The binder covered a surface formed by two helices, the loop between them and the neighbouring strands of a plasmid stabilization protein from Bacillota. The starting design, a 79-residue minibinder, laid its second and third helices against the helical part, while its N-terminal loop and first helix reached the strands.

Target: MNQIYNVKWSESGLTELARMYGYPSEVKERIYNDSLKRLKHTPIQMARPIPFGEWEGYWARMGLYQVTLIFEVDDHNQTIWIDGIKHKRQDLYWRKSLQSEKNSDQ

Starting design: QAKPVPMTELSEAERASQEPSPEAVFRLLRKQERFLQREIKKVGGKPTKKQMRAIERKLDRAFARDVKAVQEAKAAREQ

Co-folded model of the target and the binder:
Amino acid sequence: MNQIYNVKWSESGLTELARMYGYPSEVKERIYNDSLKRLKHTPIQMARPIPFGEWEGYWARMGLYQVTLIFEVDDHNQTIWIDGIKHKRQDLYWRKSLQSEKNSDQ
Amino acid sequence: QAKPVPMTELSEAERASQEPSPEAVFRLLRKQERFLQREIKKVGGKPTKKQMRAIERKLDRAFARDVKAVQEAKAAREQ
Repeated sequence: MNQIYNVKWSESGLTELARMYGYPSEVKERIYNDSLKRLKHTPIQMARPIPFGEWEGYWARMGLYQVTLIFEVDDHNQTIWIDGIKHKRQDLYWRKSLQSEKNSDQ
Repeated sequence: QAKPVPMTELSEAERASQEPSPEAVFRLLRKQERFLQREIKKVGGKPTKKQMRAIERKLDRAFARDVKAVQEAKAAREQ
């Protein structure tokens, strides 16, 4: 019962995902899809509470491509809301890698 | 700097309006990427810092408008 959640992205979360301007849309799509699976089962087991700052009281957990998913838990509705996302400054690395993959079939 | 309101503090109606479908999300992200690439090309492919900020403001306004339109269309379909 308490281990399976519906995972959703709030408007705030989607806005922050979209603002990752150095990431191609297909990378953002993969991050989105992975988050739905990653947080579905026991979302807090591999997460850390955020102790202070603008996200104080939220949870942080690593997502695909080493992004940090910032979320809240609504146990009443068994729902996880992804409200934010942080990423490393590695735009050039990801662009180079994705350009290489687009030049091949994979 | 606007703080996001925790979803758990919103009403059920407000929370329900915040969930666009995955297909809609992907469509919006691809639209935004095309928009960004067009704006970058308009300035010669290497925007200055000031130009990039202007492009980003355009993207932010467009994305916010598009997300709300998708949410409103979803809510209307579910009535």

All structures and changes in binding came from computation, and none was measured experimentally. Each trial was compared with the template, the best design up to that point.

The first trial was P6W+E19Y+L29H+F63M. P6 had grazed target Y58 and E72, E19 had formed a salt bridge with target K8, L29 had touched target A18 and K28, and F63 had covered target L14, T15 and A18. Predicted affinity was lower. The binder moved, the salt bridge disappeared, and M63 slid toward target R19 and Y21. H29 placed a polar ring beside target L17 and A18, possibly a poor match, although no substitution was tested alone.

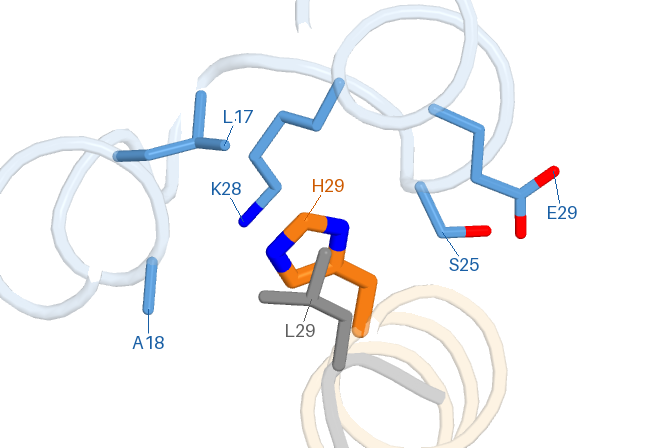
L29H near target L17, A18 and K28, with the old side chain in gray, the new one in orange and target residues in blue. These views use one predicted model apiece and draw its polar contacts as dashes; a bond that most other predictions lack is treated as absent in the text.

In T8R+F26H+R30Y+E56M, T8 had hydrogen-bonded to target E72, F26 had touched target E29, Y32 and N33, R30 had paired with target E29, and E56 had rested against target Y21. Predicted affinity was essentially unchanged, and the template stayed. R8 formed a salt bridge with target E72, while Y30 lost the one to target E29, which accepted a hydrogen bond from H26 instead. Gains and losses may have cancelled.

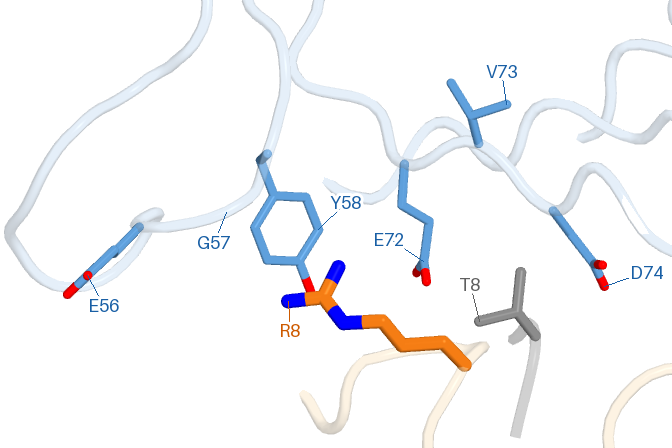
T8R beside target E72, V73 and D74.

R15K+L36Q altered an arginine in the first helix that engaged target D74 and W81, and a leucine in the second that lay against target Y21. The calculation favored the pair, which became the template. K15 kept the arginine's contacts, and Q36 added a hydrogen bond to the backbone of target Y21. An amide plausibly suited this loop because it could both touch the residue and bond to its main chain.

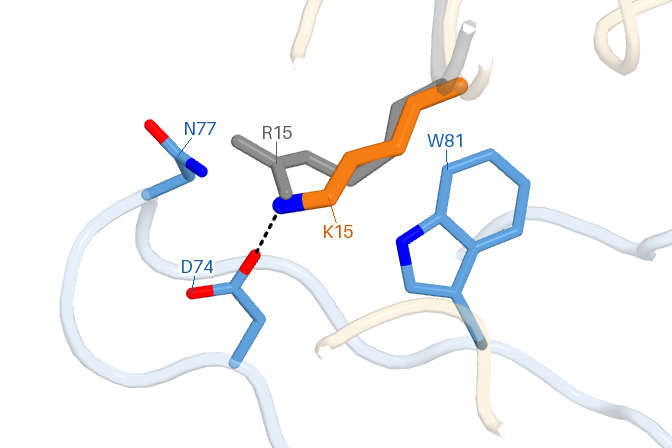
R15K with target D74, N77 and W81.

Next came M7I+Q18N+F26K+R27E. M7 had contacted target S10, E72 and W81, Q18 had bonded to the backbone of target E11, F26 had lain across target E29, Y32 and N33, and R27 had no lasting contact. The set was expected to enhance affinity and was carried forward. K26 sat against target E29, a plausible charge match. However, I7 only brushed the target, and neither N18 nor E27 held a contact, so the contacts explained little of the gain.

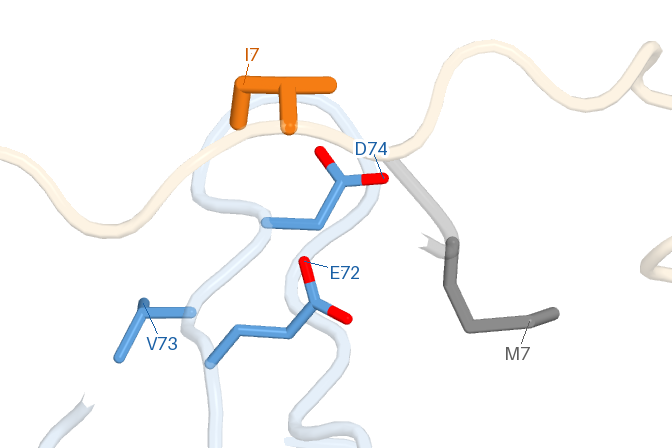
M7I near target E72, V73 and D74, with the old binder superposed on the new pose.

P6R+A16R+S21T+Q36E replaced P6, which rested on target Y58, the non-contacting A16, S21 at the edge of target Y32, and Q36, bonded to the backbone of target Y21. Predicted affinity fell sharply. R6 bonded to the backbone of target E56, and E36 switched to that of target G22. Glutamate cannot donate a hydrogen bond as glutamine does, which may have contributed, but the size of the drop was unexplained.

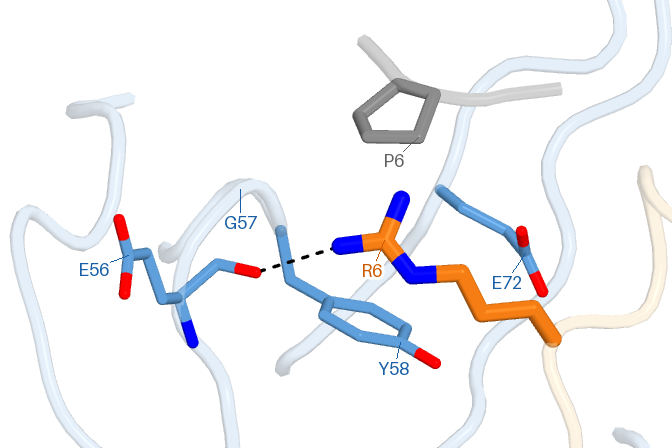
P6R near target E56, Y58 and E72, with the old binder superposed on the new pose.

K26Y+E56I changed the lysine against target E29 and the glutamate against target Y21. This variant was strongly disfavored by the calculation. Y26 reached target Y32 and hydrogen-bonded to target N33, but the binder was displaced and position 56 lost its backbone hydrogen bond to target Y21. Removing a positive charge beside target E29 may have outweighed the added contacts.

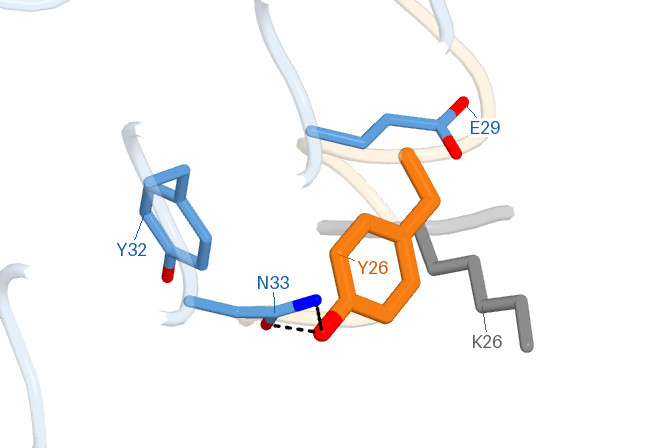
K26Y with target E29, Y32 and N33.

K26R+F63L replaced the same lysine and the third-helix phenylalanine over target L14, T15 and A18. It was expected to reduce affinity. R26 preserved the charge and the contact with target E29, whereas L63 no longer reached target L14, and Q32 lost its hydrogen bonds. The smaller leucine probably covered the nonpolar patch less well.

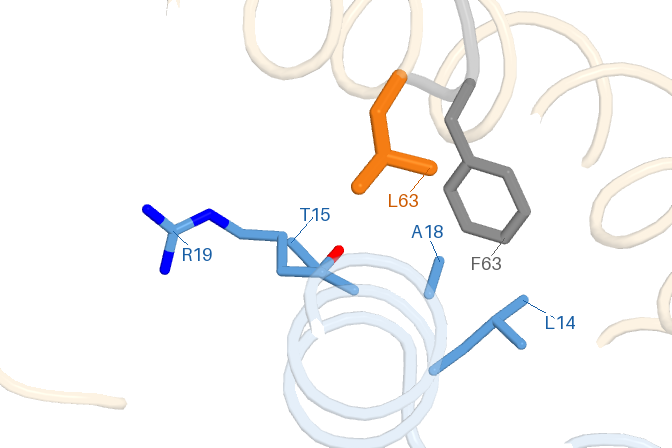
F63L with target L14, T15, A18 and R19.

Q1E+Q36E acidified the N-terminal residue, which had no persistent contact, and the glutamine bonded to the backbone of target Y21. Predicted affinity declined. E1 remained free, and E36 only skimmed target Y21 and G22. The lost hydrogen bond was a likely cause, although the added negative charge could also have mattered.

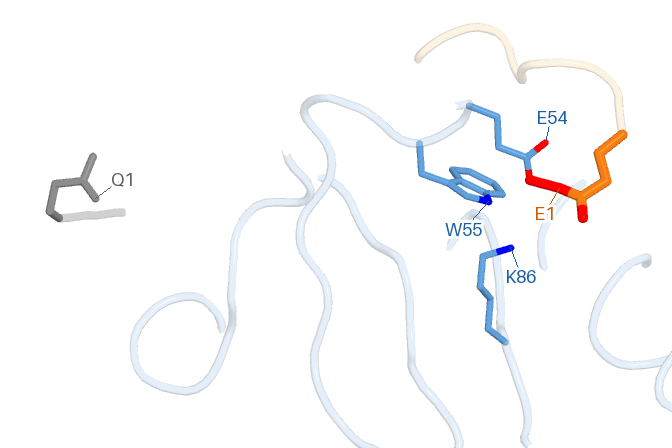
Q1E near target E54, W55 and K86, with the old binder superposed on the new pose.

In L29N+E56R, L29 had been seated among target A18, K28 and E29, and E56 had adjoined target Y21. The calculation disfavored the pair heavily. No reliable binding arrangement emerged, so new contacts could not be assigned. Asparagine may have been too short and polar for the leucine's central site, but the charge reversal at 56 could have shared responsibility.

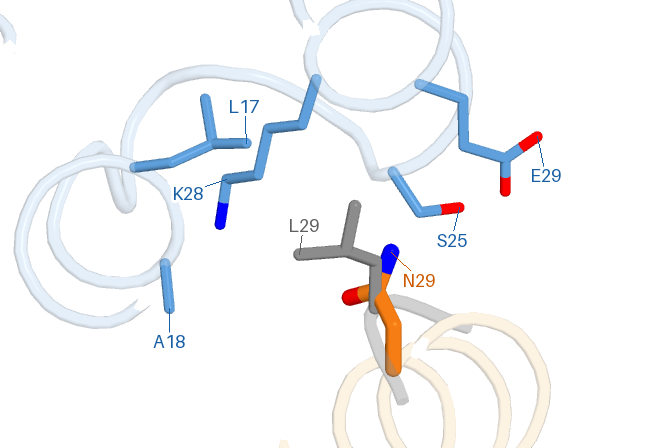
L29N near target L17, A18 and K28, with the variant superposed on the template's pose.

E56P+Q71F again replaced the glutamate at target Y21, together with a glutamine that lightly touched target E11. The result was a lower predicted affinity. F71 contacted target S10, E11 and L14, but the binder repositioned, and P20 and P22 lost target L14 and Y32, respectively. Proline, which lacks a backbone amide hydrogen, may have distorted the third helix.

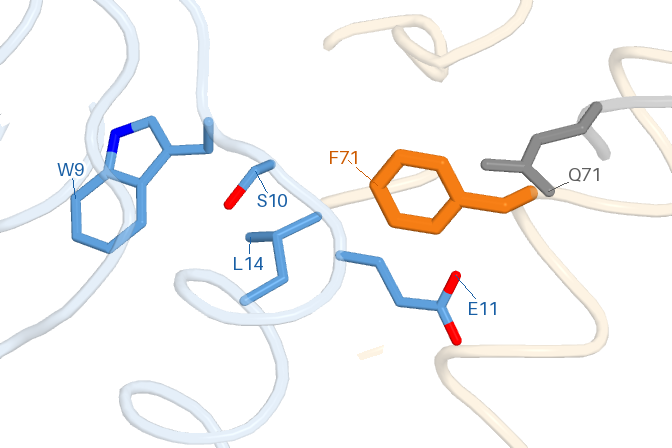
Q71F with target W9, S10, E11 and L14.

I7W+P20E+K26S+L29V followed. I7 had skirted target E72 to D74, P20 had touched target L14, K26 had faced target E29, and L29 had contacted target A18, K28 and E29. Predicted affinity was much lower, and the binder could not be placed with confidence. A charge beside target L14, a smaller residue at 29, the missing lysine and the bulky tryptophan were all possible causes.

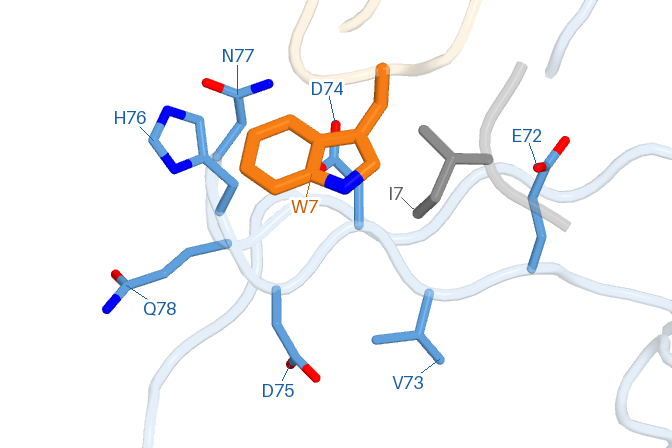
I7W near target E72, V73 and D74, with the variant superposed on the template's pose.

P20F+Q32N exchanged the loop proline on target L14 and a second-helix glutamine that hydrogen-bonded to target K28 and the backbone of target A18. The pair was expected to enhance affinity greatly and became the template. F20 spanned target E11 and L14, while the shorter N32 gave up both bonds. Nearby, N18 engaged target S10 and E11, and I7 reached target S10. Fuller burial of nonpolar surface by the aromatic ring was the likeliest reason, though it was not isolated.

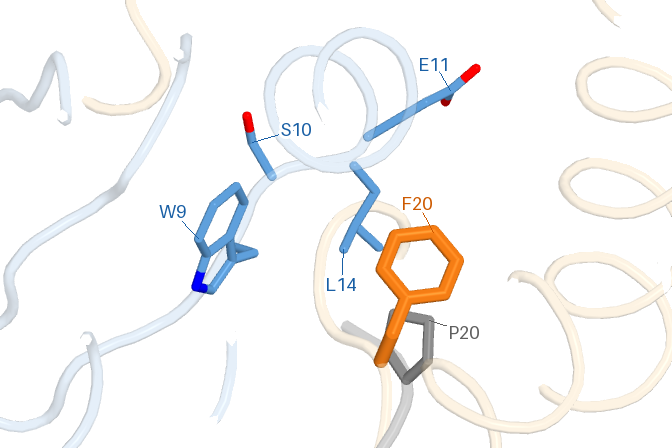
P20F with target W9, S10, E11 and L14.

Q1E+S21M involved two peripheral residues, which had grazed target E54 and Y32, respectively. A large loss of affinity was predicted. M21 gained nothing, E1 made no contact, and the binder shifted, separating K3 from target E54 and P6 from target Y58. Repulsion between E1 and the acidic target loop may have loosened the N-terminus.

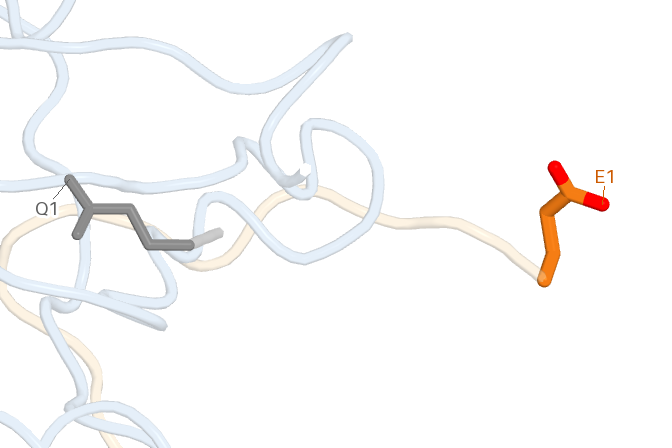
Q1E, with the old binder superposed on the new pose and no target residue near enough to show.

In I7V+E56Y, I7 had touched target S10, E72 and W81, and E56 had leaned on target Y21. The calculation showed no clear preference, so the template was retained. V7 kept the contact with target W81 and the backbone bond to target E72, and Y56 still met target Y21. Both positions apparently allowed some variation in size.

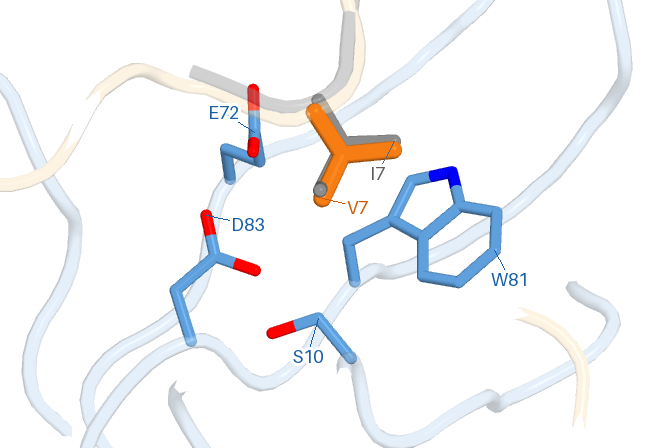
I7V with target S10, E72, W81 and D83.

I7R+P22I+V25Y+K49H altered the same isoleucine, P22 against target Y32, V25 between target L14 and Y32, and the non-contacting K49. Predicted affinity dropped steeply. R7 and I22 kept their predecessors' contacts, but Y25 left target Y32 and bonded to the backbone of target L14 and A18, while N18 lost its contacts. Tyrosine may have been too large for the space that valine filled.

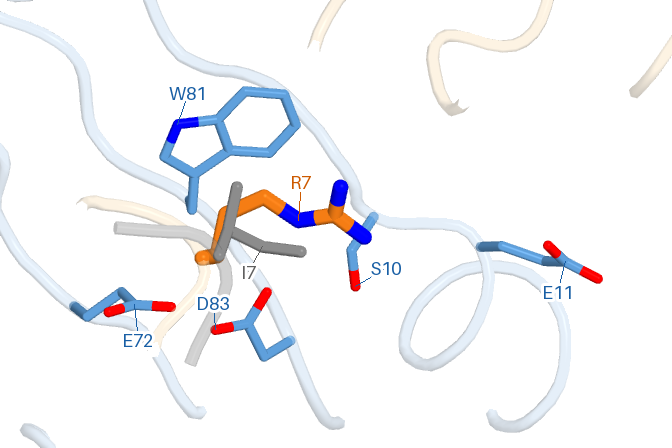
I7R with target S10, E72 and W81.

K3E+P4D changed the N-terminal loop, where K3 had contacted target E54, Y58 and the backbone of target E56, and P4 had rested on target W55. The change was expected to reduce affinity substantially. Neither new residue held the target, the binder moved, and P6 and I7 also lost contacts. The two carboxylates were probably repelled by target E54 and E56, consistent with the losses in both variants containing Q1E.

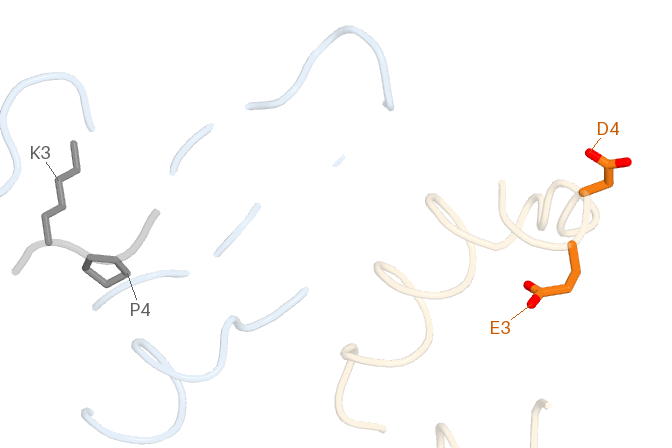
K3E+P4D, with the old binder superposed on the new pose and no target residue near enough to show.

In F63T+Q71R, F63 had covered target L14, T15 and A18, and Q71 had hydrogen-bonded to target E11. This combination was disfavored by the calculation. R71 formed a salt bridge with target E11, but T63 touched only target T15. As with methionine and leucine at 63, contact with target L14 was lost, and the salt bridge apparently did not compensate.

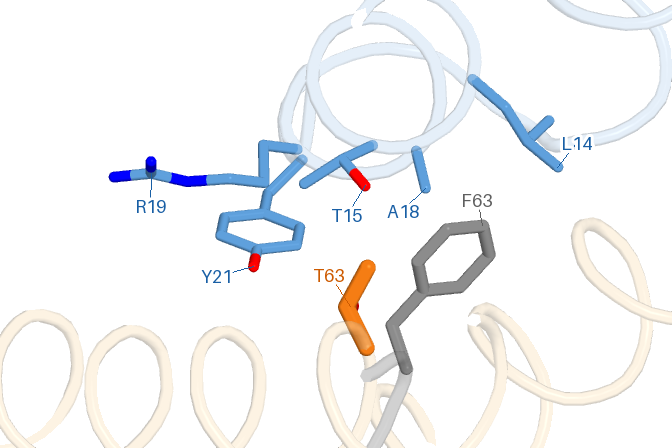
F63T with target L14, T15, A18 and Y21.

The best design was therefore the template established by P20F+Q32N, which also carried R15K+L36Q and M7I+Q18N+F26K+R27E. Its interface was modelled with confidence, and its predicted affinity was much higher than that of the starting design.

Final design: QAKPVPITELSEAEKASNEFSPEAVKELLRKNERFQQREIKKVGGKPTKKQMRAIERKLDRAFARDVKAVQEAKAAREQ

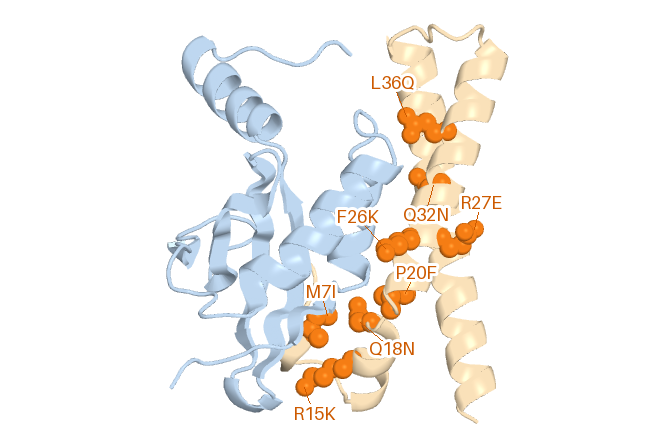
The final complex, with the target in pale blue, the binder in pale orange and side chains that differ from the start as orange spheres.

Because substitutions were always combined, preferences at single positions remained inferences. The predictions favored a nonpolar core over target L14, L17 and A18, with aromatic rings at binder positions 20 and 63, a compact valine at 25 and leucine at 29. Around it, they favored a neutral amide at 36 for the backbone of target Y21, and K26 and R30 facing target E29. Binder E33 and D60, never varied, supplied hydrogen bonds to target S25 and a salt bridge to target R19, respectively. At the strands and adjoining loop, the predictions favored a branched aliphatic residue at 7 against target W81, with K3 and P4 beside target E54 and W55. They disfavored variants with acidic residues at the N-terminus or at 36, smaller or polar residues at 29 or 63, tyrosine at 25, or proline at 56.